# A minibinder at the surface of a DinB-like protein

Our starting design was a helical minibinder of 68 residues, set against a DinB-like domain-containing protein from Flavobacteriaceae.

The target: MTVEQLNASEYNSFYENYIKSVPKETSLGILFLENLKEVSERLARIEEAQLSFKYEEGKWTVAEVFQHLIDVERIFQYRALCLARRETQPLSGFDHDAYVVCSGAENRTLESFKTEFEMVRKSTSILFDSFTNDMLKQVGQMNGSSATPRAIGFIIVGHTMHHLKILQERYGI

The starting binder: MIEKIKKEVSKLSKEELKELKKVLQKISKEWAQEVWEISEHGFNEKETEPFNKVYDKIMKEIDYELEK

Predicted complex (target, then binder):
Amino acid sequence: MTVEQLNASEYNSFYENYIKSVPKETSLGILFLENLKEVSERLARIEEAQLSFKYEEGKWTVAEVFQHLIDVERIFQYRALCLARRETQPLSGFDHDAYVVCSGAENRTLESFKTEFEMVRKSTSILFDSFTNDMLKQVGQMNGSSATPRAIGFIIVGHTMHHLKILQERYGI
Amino acid sequence: MIEKIKKEVSKLSKEELKELKKVLQKISKEWAQEVWEISEHGFNEKETEPFNKVYDKIMKEIDYELEK
């Protein structure tokens, strides 16, 4: 399953730039693991003191960015599961700013972020490997619009790539 | 508001419906791009969900009338 197989009806416009950033010819399963490798390598290059850094007042710290990556993936993993199970209830959006504020990210270590991200991403990979092609294409409702488990998978990848880009470009890491 | 939207959409010709769909798609994409450009940490679903709900319902009603 590659991102070129998505129809624009499988995700709302707000996710489009995440989708567009995904490598076109790489399978979703490989992308999950390449993302994991890149995040793990980034965390290995960071010093504990850098976790509290923010490039501008009002922006997230490095720790808060990693916490956000983990939170989003847990929620999107849950959404993918629900849609693959033919959930009929619309799945609500969430307030990522409120989640970051309430997260306690400043109390965490590099090792704890590394461990949790690895566990969550491996769980995502196993979950998506369990889906049949029909499950991957199952249409449901999330964040006020139609979505599919395969679209959610590519959004997870693109969202991770986006934040790794922001960390490099704005945070210098 | 949804029932009022259904009523007004049902009054439109197929050519008017096609043009409305095109305009709404353009507006949605332009708005999403503007939000992307100002949101370095990504858009907040709390802020976008209400627009998506209304947009999705309008587009479904237009598609229903076009296929009727």

Every structure and binding outcome here was predicted by computer, and none was measured.

Let's begin with how the binder sat. Its second helix lay along the target's Ser13, Phe14 and Asn17. The loop that followed reached toward target Lys59, Trp60 and His163, and the third helix ran past target Phe94 and Asn143. Each candidate was made from the baseline, the best design so far, and compared with it.

## The third helix and its neighbours

We start with Q33K and E49R. If these swaps were made, the prediction said, binding would be severely compromised. Binder Gln33 had hydrogen-bonded to target Asn17, while binder Glu49 had rested against target Ser92 and Asn143 and bonded to the Gly93 backbone. Positive side chains may have suited those partners poorly, but the candidate could not be placed reliably, so its contacts were unknown.

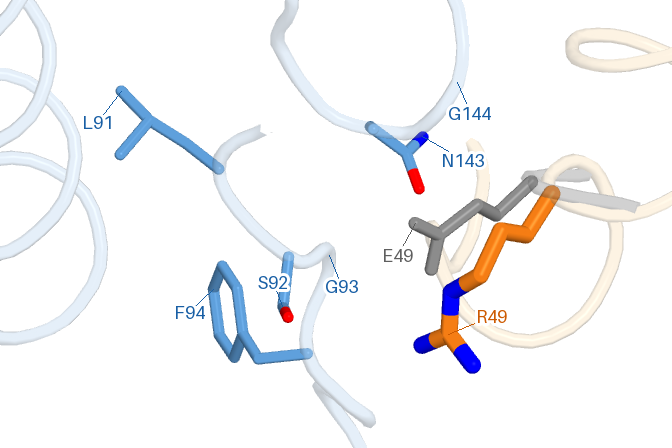
E49R near target Ser92, Gly93 and Asn143, with the old side chain gray, the new one orange and target residues blue. Here and below, any dashes link polar atoms that lie close in one sampled model; the text follows the consensus of the predictions, so the two can differ.

The binder bearing E45R and D56V was predicted to stick far worse than the baseline. Binder Glu45 had formed a salt bridge with target Arg79 and hydrogen bonds to Tyr15 and the Phe94 backbone; binder Asp56 had touched target Ser145. No dependable arrangement emerged. Repulsion between arginines was a plausible cause, though the valine could have contributed.

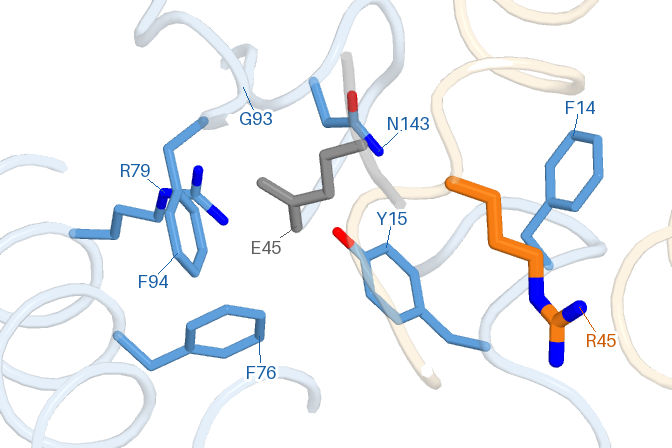
E45R, laid onto the earlier design's pose, near target Tyr15, Arg79 and Phe94.

Next came N44D with E49V, and predicted affinity worsened sharply. Binder Asn44 had hydrogen-bonded to target Asp95 and Asp97, so an aspartate would bring like charges together. Valine, meanwhile, could not supply the side-chain hydrogen bond of binder Glu49. Both explanations remained inferences, since the modelled complex was uncertain.

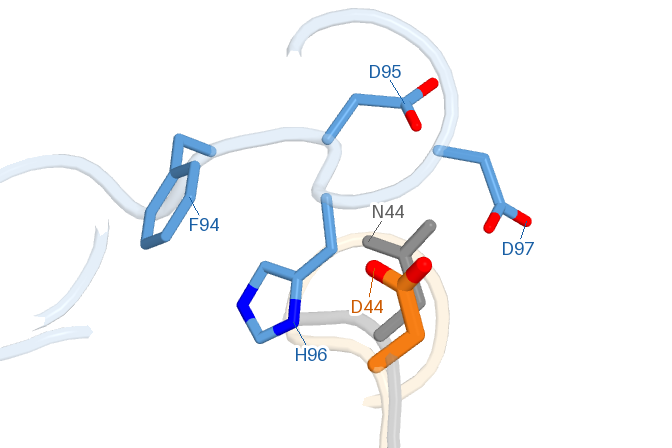
N44D beside target Asp95, His96 and Asp97.

## The loop and its flanking helices

Candidate W31Y with H41Y, assessed against the target, showed a gain in predicted affinity. At binder position 31, either ring lay against target Phe14. Binder Tyr41 kept the histidine's contacts with target Trp60, His163 and Tyr171, added packing against Lys59, His163 and Ile166, and hydrogen-bonded to the Trp60 backbone. That fuller fit suggested a reason, although neither swap was tested alone. Both were carried forward as the new baseline.

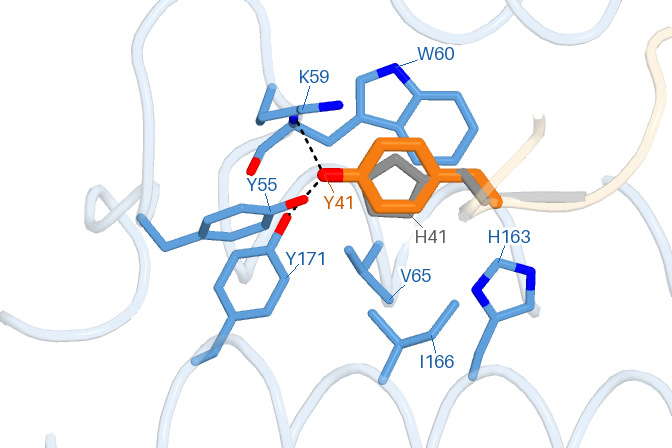
H41Y among target Lys59, Trp60, His163, Ile166 and Tyr171.

For the candidate with Y41V and F43L, the modelled interface bound far worse. Binder Val41 kept only the packing on target Trp60 and its own backbone's bond to His163. Binder Leu43 touched target Phe14 but lacked the phenylalanine's reach to Tyr15 and Tyr18. New contacts nearby, including bonds to target His96, apparently did not compensate.

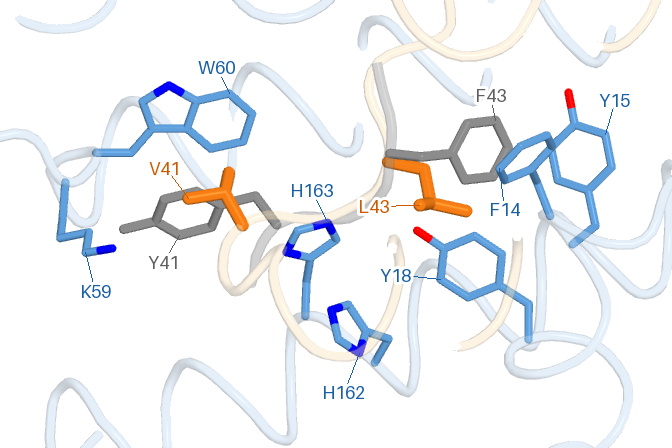
Y41V and F43L with target Phe14, Tyr15, Tyr18, Trp60 and His163.

What about K29Y with Y41V? If these swaps were made, binding would be expected to suffer badly. Binder Lys29 had only grazed target Ser13 and Glu16, and the tyrosine settled against Glu16. Binder Val41 again gave up the bonds to target Tyr171 and the Trp60 backbone. Its presence in both candidates suggested that valine was too small for this site.

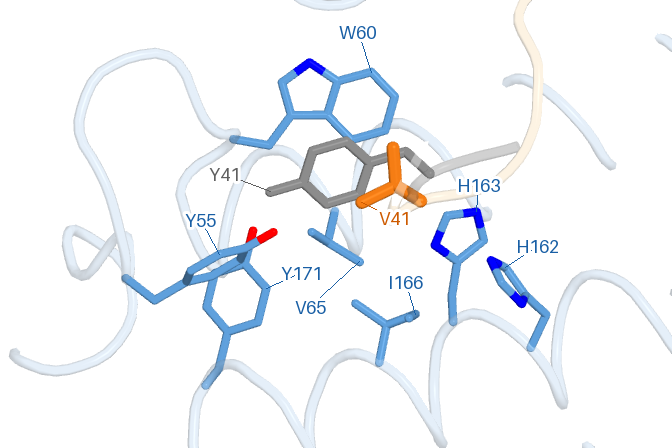
Y41V near target Trp60, His163, Ile166 and Tyr171.

The binder bearing E45R and E49D was computed to stick much less well than the baseline, and its position on the target was unresolved. Arginine again replaced the partner of target Arg79, while the shorter aspartate might have fallen short of the target's Gly93 backbone. Notice that keeping a negative charge at binder position 49 did not spare this pair.

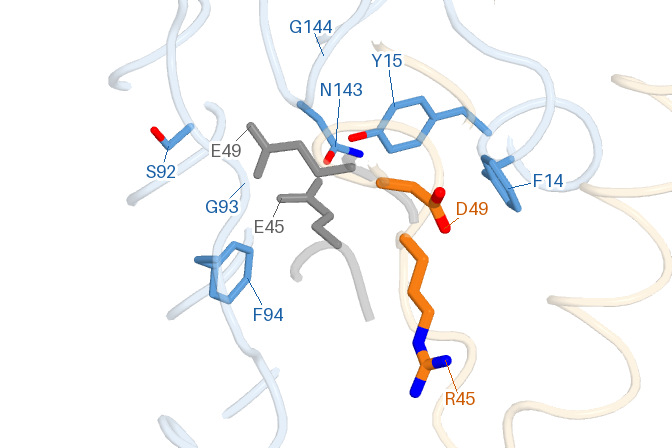
E45R and E49D, laid onto the earlier design's pose, near target Tyr15, Gly93, Phe94 and Asn143.

Then came E40R with I replacing the glutamate at position 49, or E49I, and predicted affinity fell steeply. Binder Glu40 had formed salt bridges with target Lys59 and Arg170 and a hydrogen bond to Tyr55. Arginine lost these, instead touching Lys59 and bonding to the target's Gly58 backbone, probably a poor trade in such positive surroundings. Binder Ile49 scarcely reached target Asn143, and binder Tyr41 lost its backbone bond to target His163.

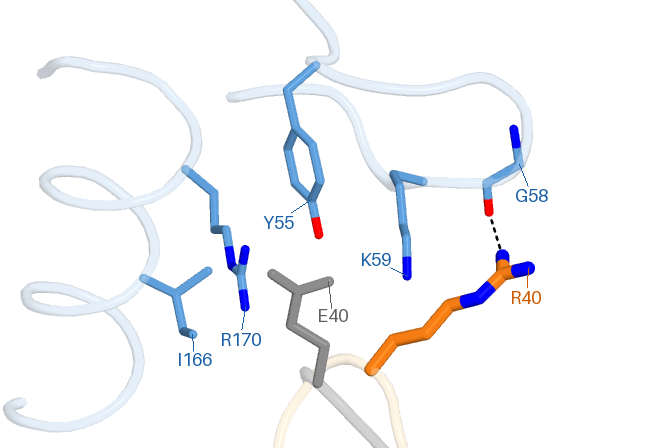
E40R beside target Tyr55, Gly58, Lys59 and Arg170.

## Around the target's Phe14 and Trp60

Candidate V9I with T48I showed a loss in predicted affinity. Binder position 9 made no lasting target contact with either side chain, and position 48 leaned on target Phe14 before and after. Binder Asn52 exchanged packing against target Asn12 for a hydrogen bond. These contacts did not explain the loss.

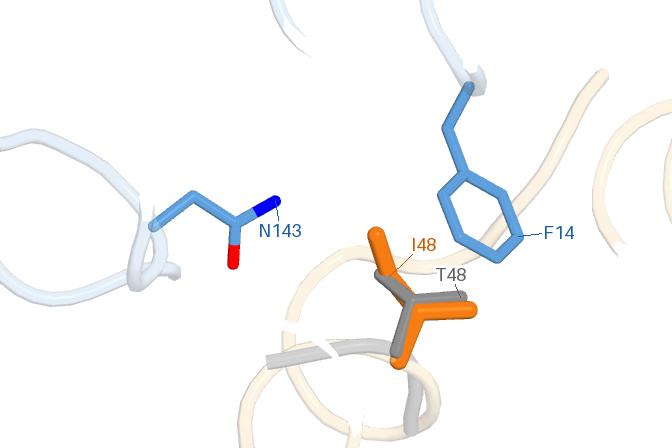
T48I with target Phe14 and Asn143.

For the candidate with A32I and E45F, the interface was predicted to bind far worse. Binder Ala32 had nestled against target Ser13 and Phe14, where isoleucine might have been crowded. Phenylalanine at binder position 45, like arginine earlier, removed the carboxylate that paired with target Arg79. With no trustworthy placement, we could not inspect either effect.

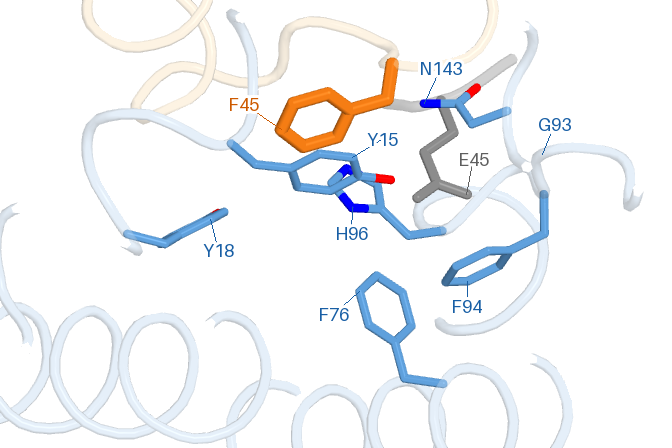
E45F, laid onto the earlier design's pose, among target Tyr15, Phe76, Phe94 and Asn143.

If Y41E and N52Y were made, binding would probably be greatly weakened, according to the prediction. Binder Glu41 retained only the contact with target Trp60, which fitted the idea that this site preferred a large ring. Binder Tyr52 still lay against target Asn12, Phe14 and Gly144, but lost the asparagine's bond to the Asn143 backbone. Either swap could have mattered.

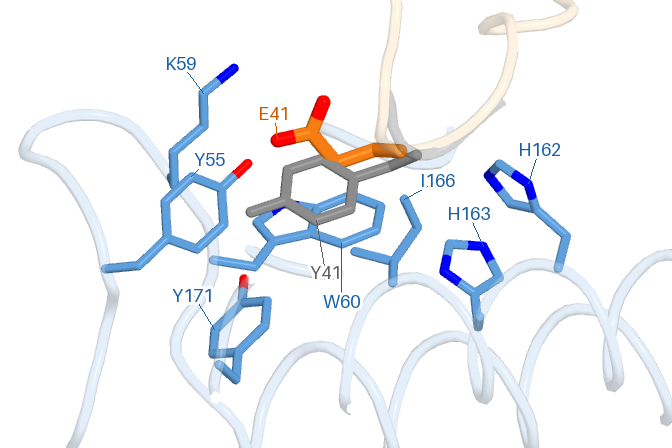
Y41E near target Lys59, Trp60, His163 and Tyr171.

The binder bearing W36F and N52H was predicted to stick worse than the baseline. Binder Trp36 had spanned target Asn17, Tyr18 and His162, whereas the smaller phenylalanine reached only Tyr18. Binder His52 bonded to target Asn12 in place of the Asn143 backbone, and binder Gln33 lost its bond to target Asn17. A looser second helix was one possible reading.

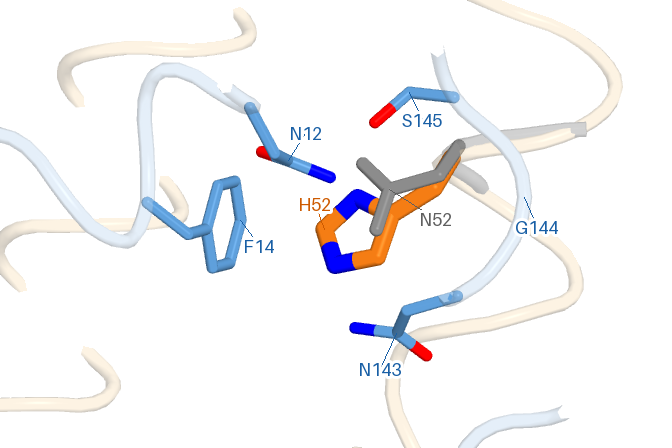
N52H among target Asn12, Phe14, Asn143 and Gly144.

Next were S28N and F43P, and predicted affinity improved. Binder Asn28 preserved the serine's hydrogen bond to target Ser13. Binder Pro43 kept target Phe14 but let go of Tyr15 and Tyr18. Elsewhere, binder Asn44 gained a bond to the target's His96 backbone, binder Thr48 gained one to target Asn143, and binder Glu47 no longer sat near the like-charged target Asp97.

Proline restricts the backbone and may have steadied the loop. But those same neighbouring changes had also accompanied Y41V with F43L, so they did not guarantee a gain, and S28N may have contributed. Both swaps joined the baseline.

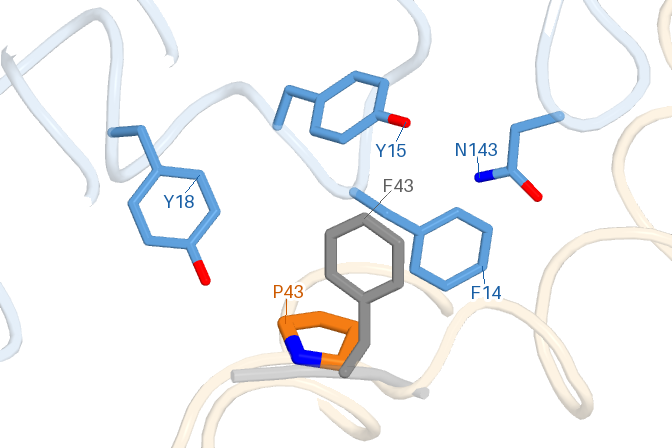
F43P near target Phe14, Tyr15, Tyr18 and Asn143.

## Beyond the rim of the interface

Candidate E15K with E67K showed essentially no change in predicted affinity. Neither binder position held a steady contact with the target, whichever charge it carried. Binder Lys53 lost its backbone bond to target Gly144, and binder Asp56 lost touch with target Ser145, at no evident cost. The baseline stayed.

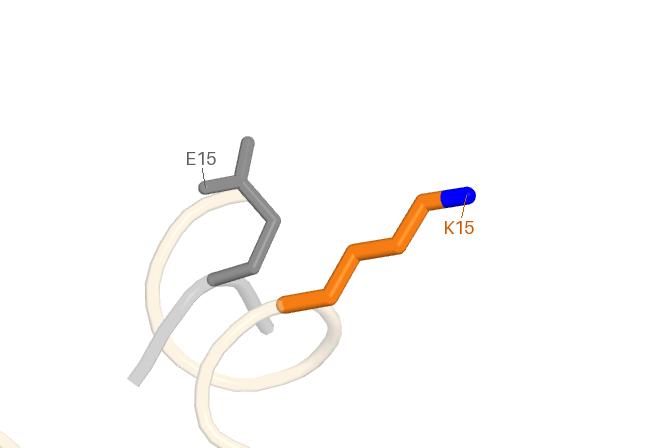
E15K, with no target residue close enough to be drawn.

For the candidate with K57S and I58L, the modelled interface bound about as well as the baseline's. Both positions lay in the binder's third helix without consistently touching the target, before or after, which probably explained the indifference. These swaps were not kept.

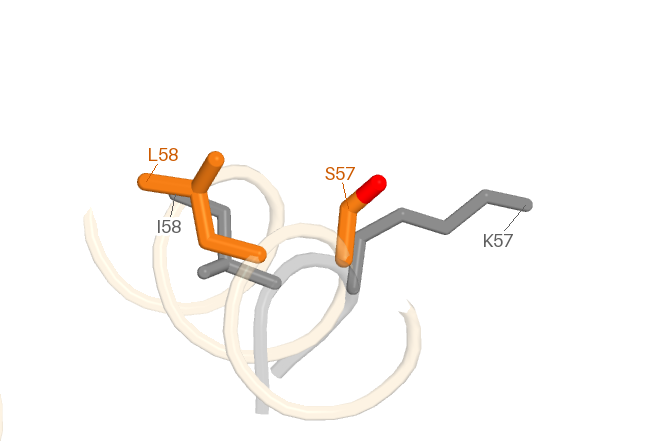
K57S and I58L, with no target residue near enough to be drawn.

## The interface as a whole

The best design therefore carried S28N, W31Y, H41Y and F43P. It was predicted to bind far better than the start, with a confidently modelled interface.

Its sequence: MIEKIKKEVSKLSKEELKELKKVLQKINKEYAQEVWEISEYGPNEKETEPFNKVYDKIMKEIDYELEK

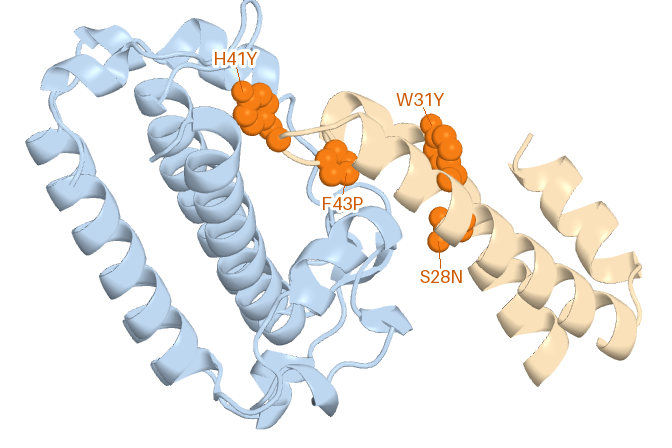
The whole final complex, with the target pale blue, the binder pale orange and the side chains of S28N, W31Y, H41Y and F43P as orange spheres.

So what did this target want? Because swaps came in pairs, our lessons about single positions were inferences. In the binder's loop, the predictions favored an acid at 40 facing target Lys59 and Arg170, and a tyrosine at 41 that could both pack and hydrogen-bond around target Trp60. They favored proline at 43, in company with binder Asn28, and a neutral amide at 44 beside the target's aspartates.

On the binder's helices, they favored keeping Glu45 for target Arg79, and Glu49 and Asn52 for hydrogen bonds to the target's backbone. Binder Tyr31, Ala32, Val35 and Thr48 gathered around target Phe14, with the broad ring of binder Trp36 alongside.

Swaps away from the contact surface brought no predicted gain. What the predictions argued against was removing the acids at binder positions 40 and 45, adding one at 44, and shrinking the aromatic side chains at 36 and 41.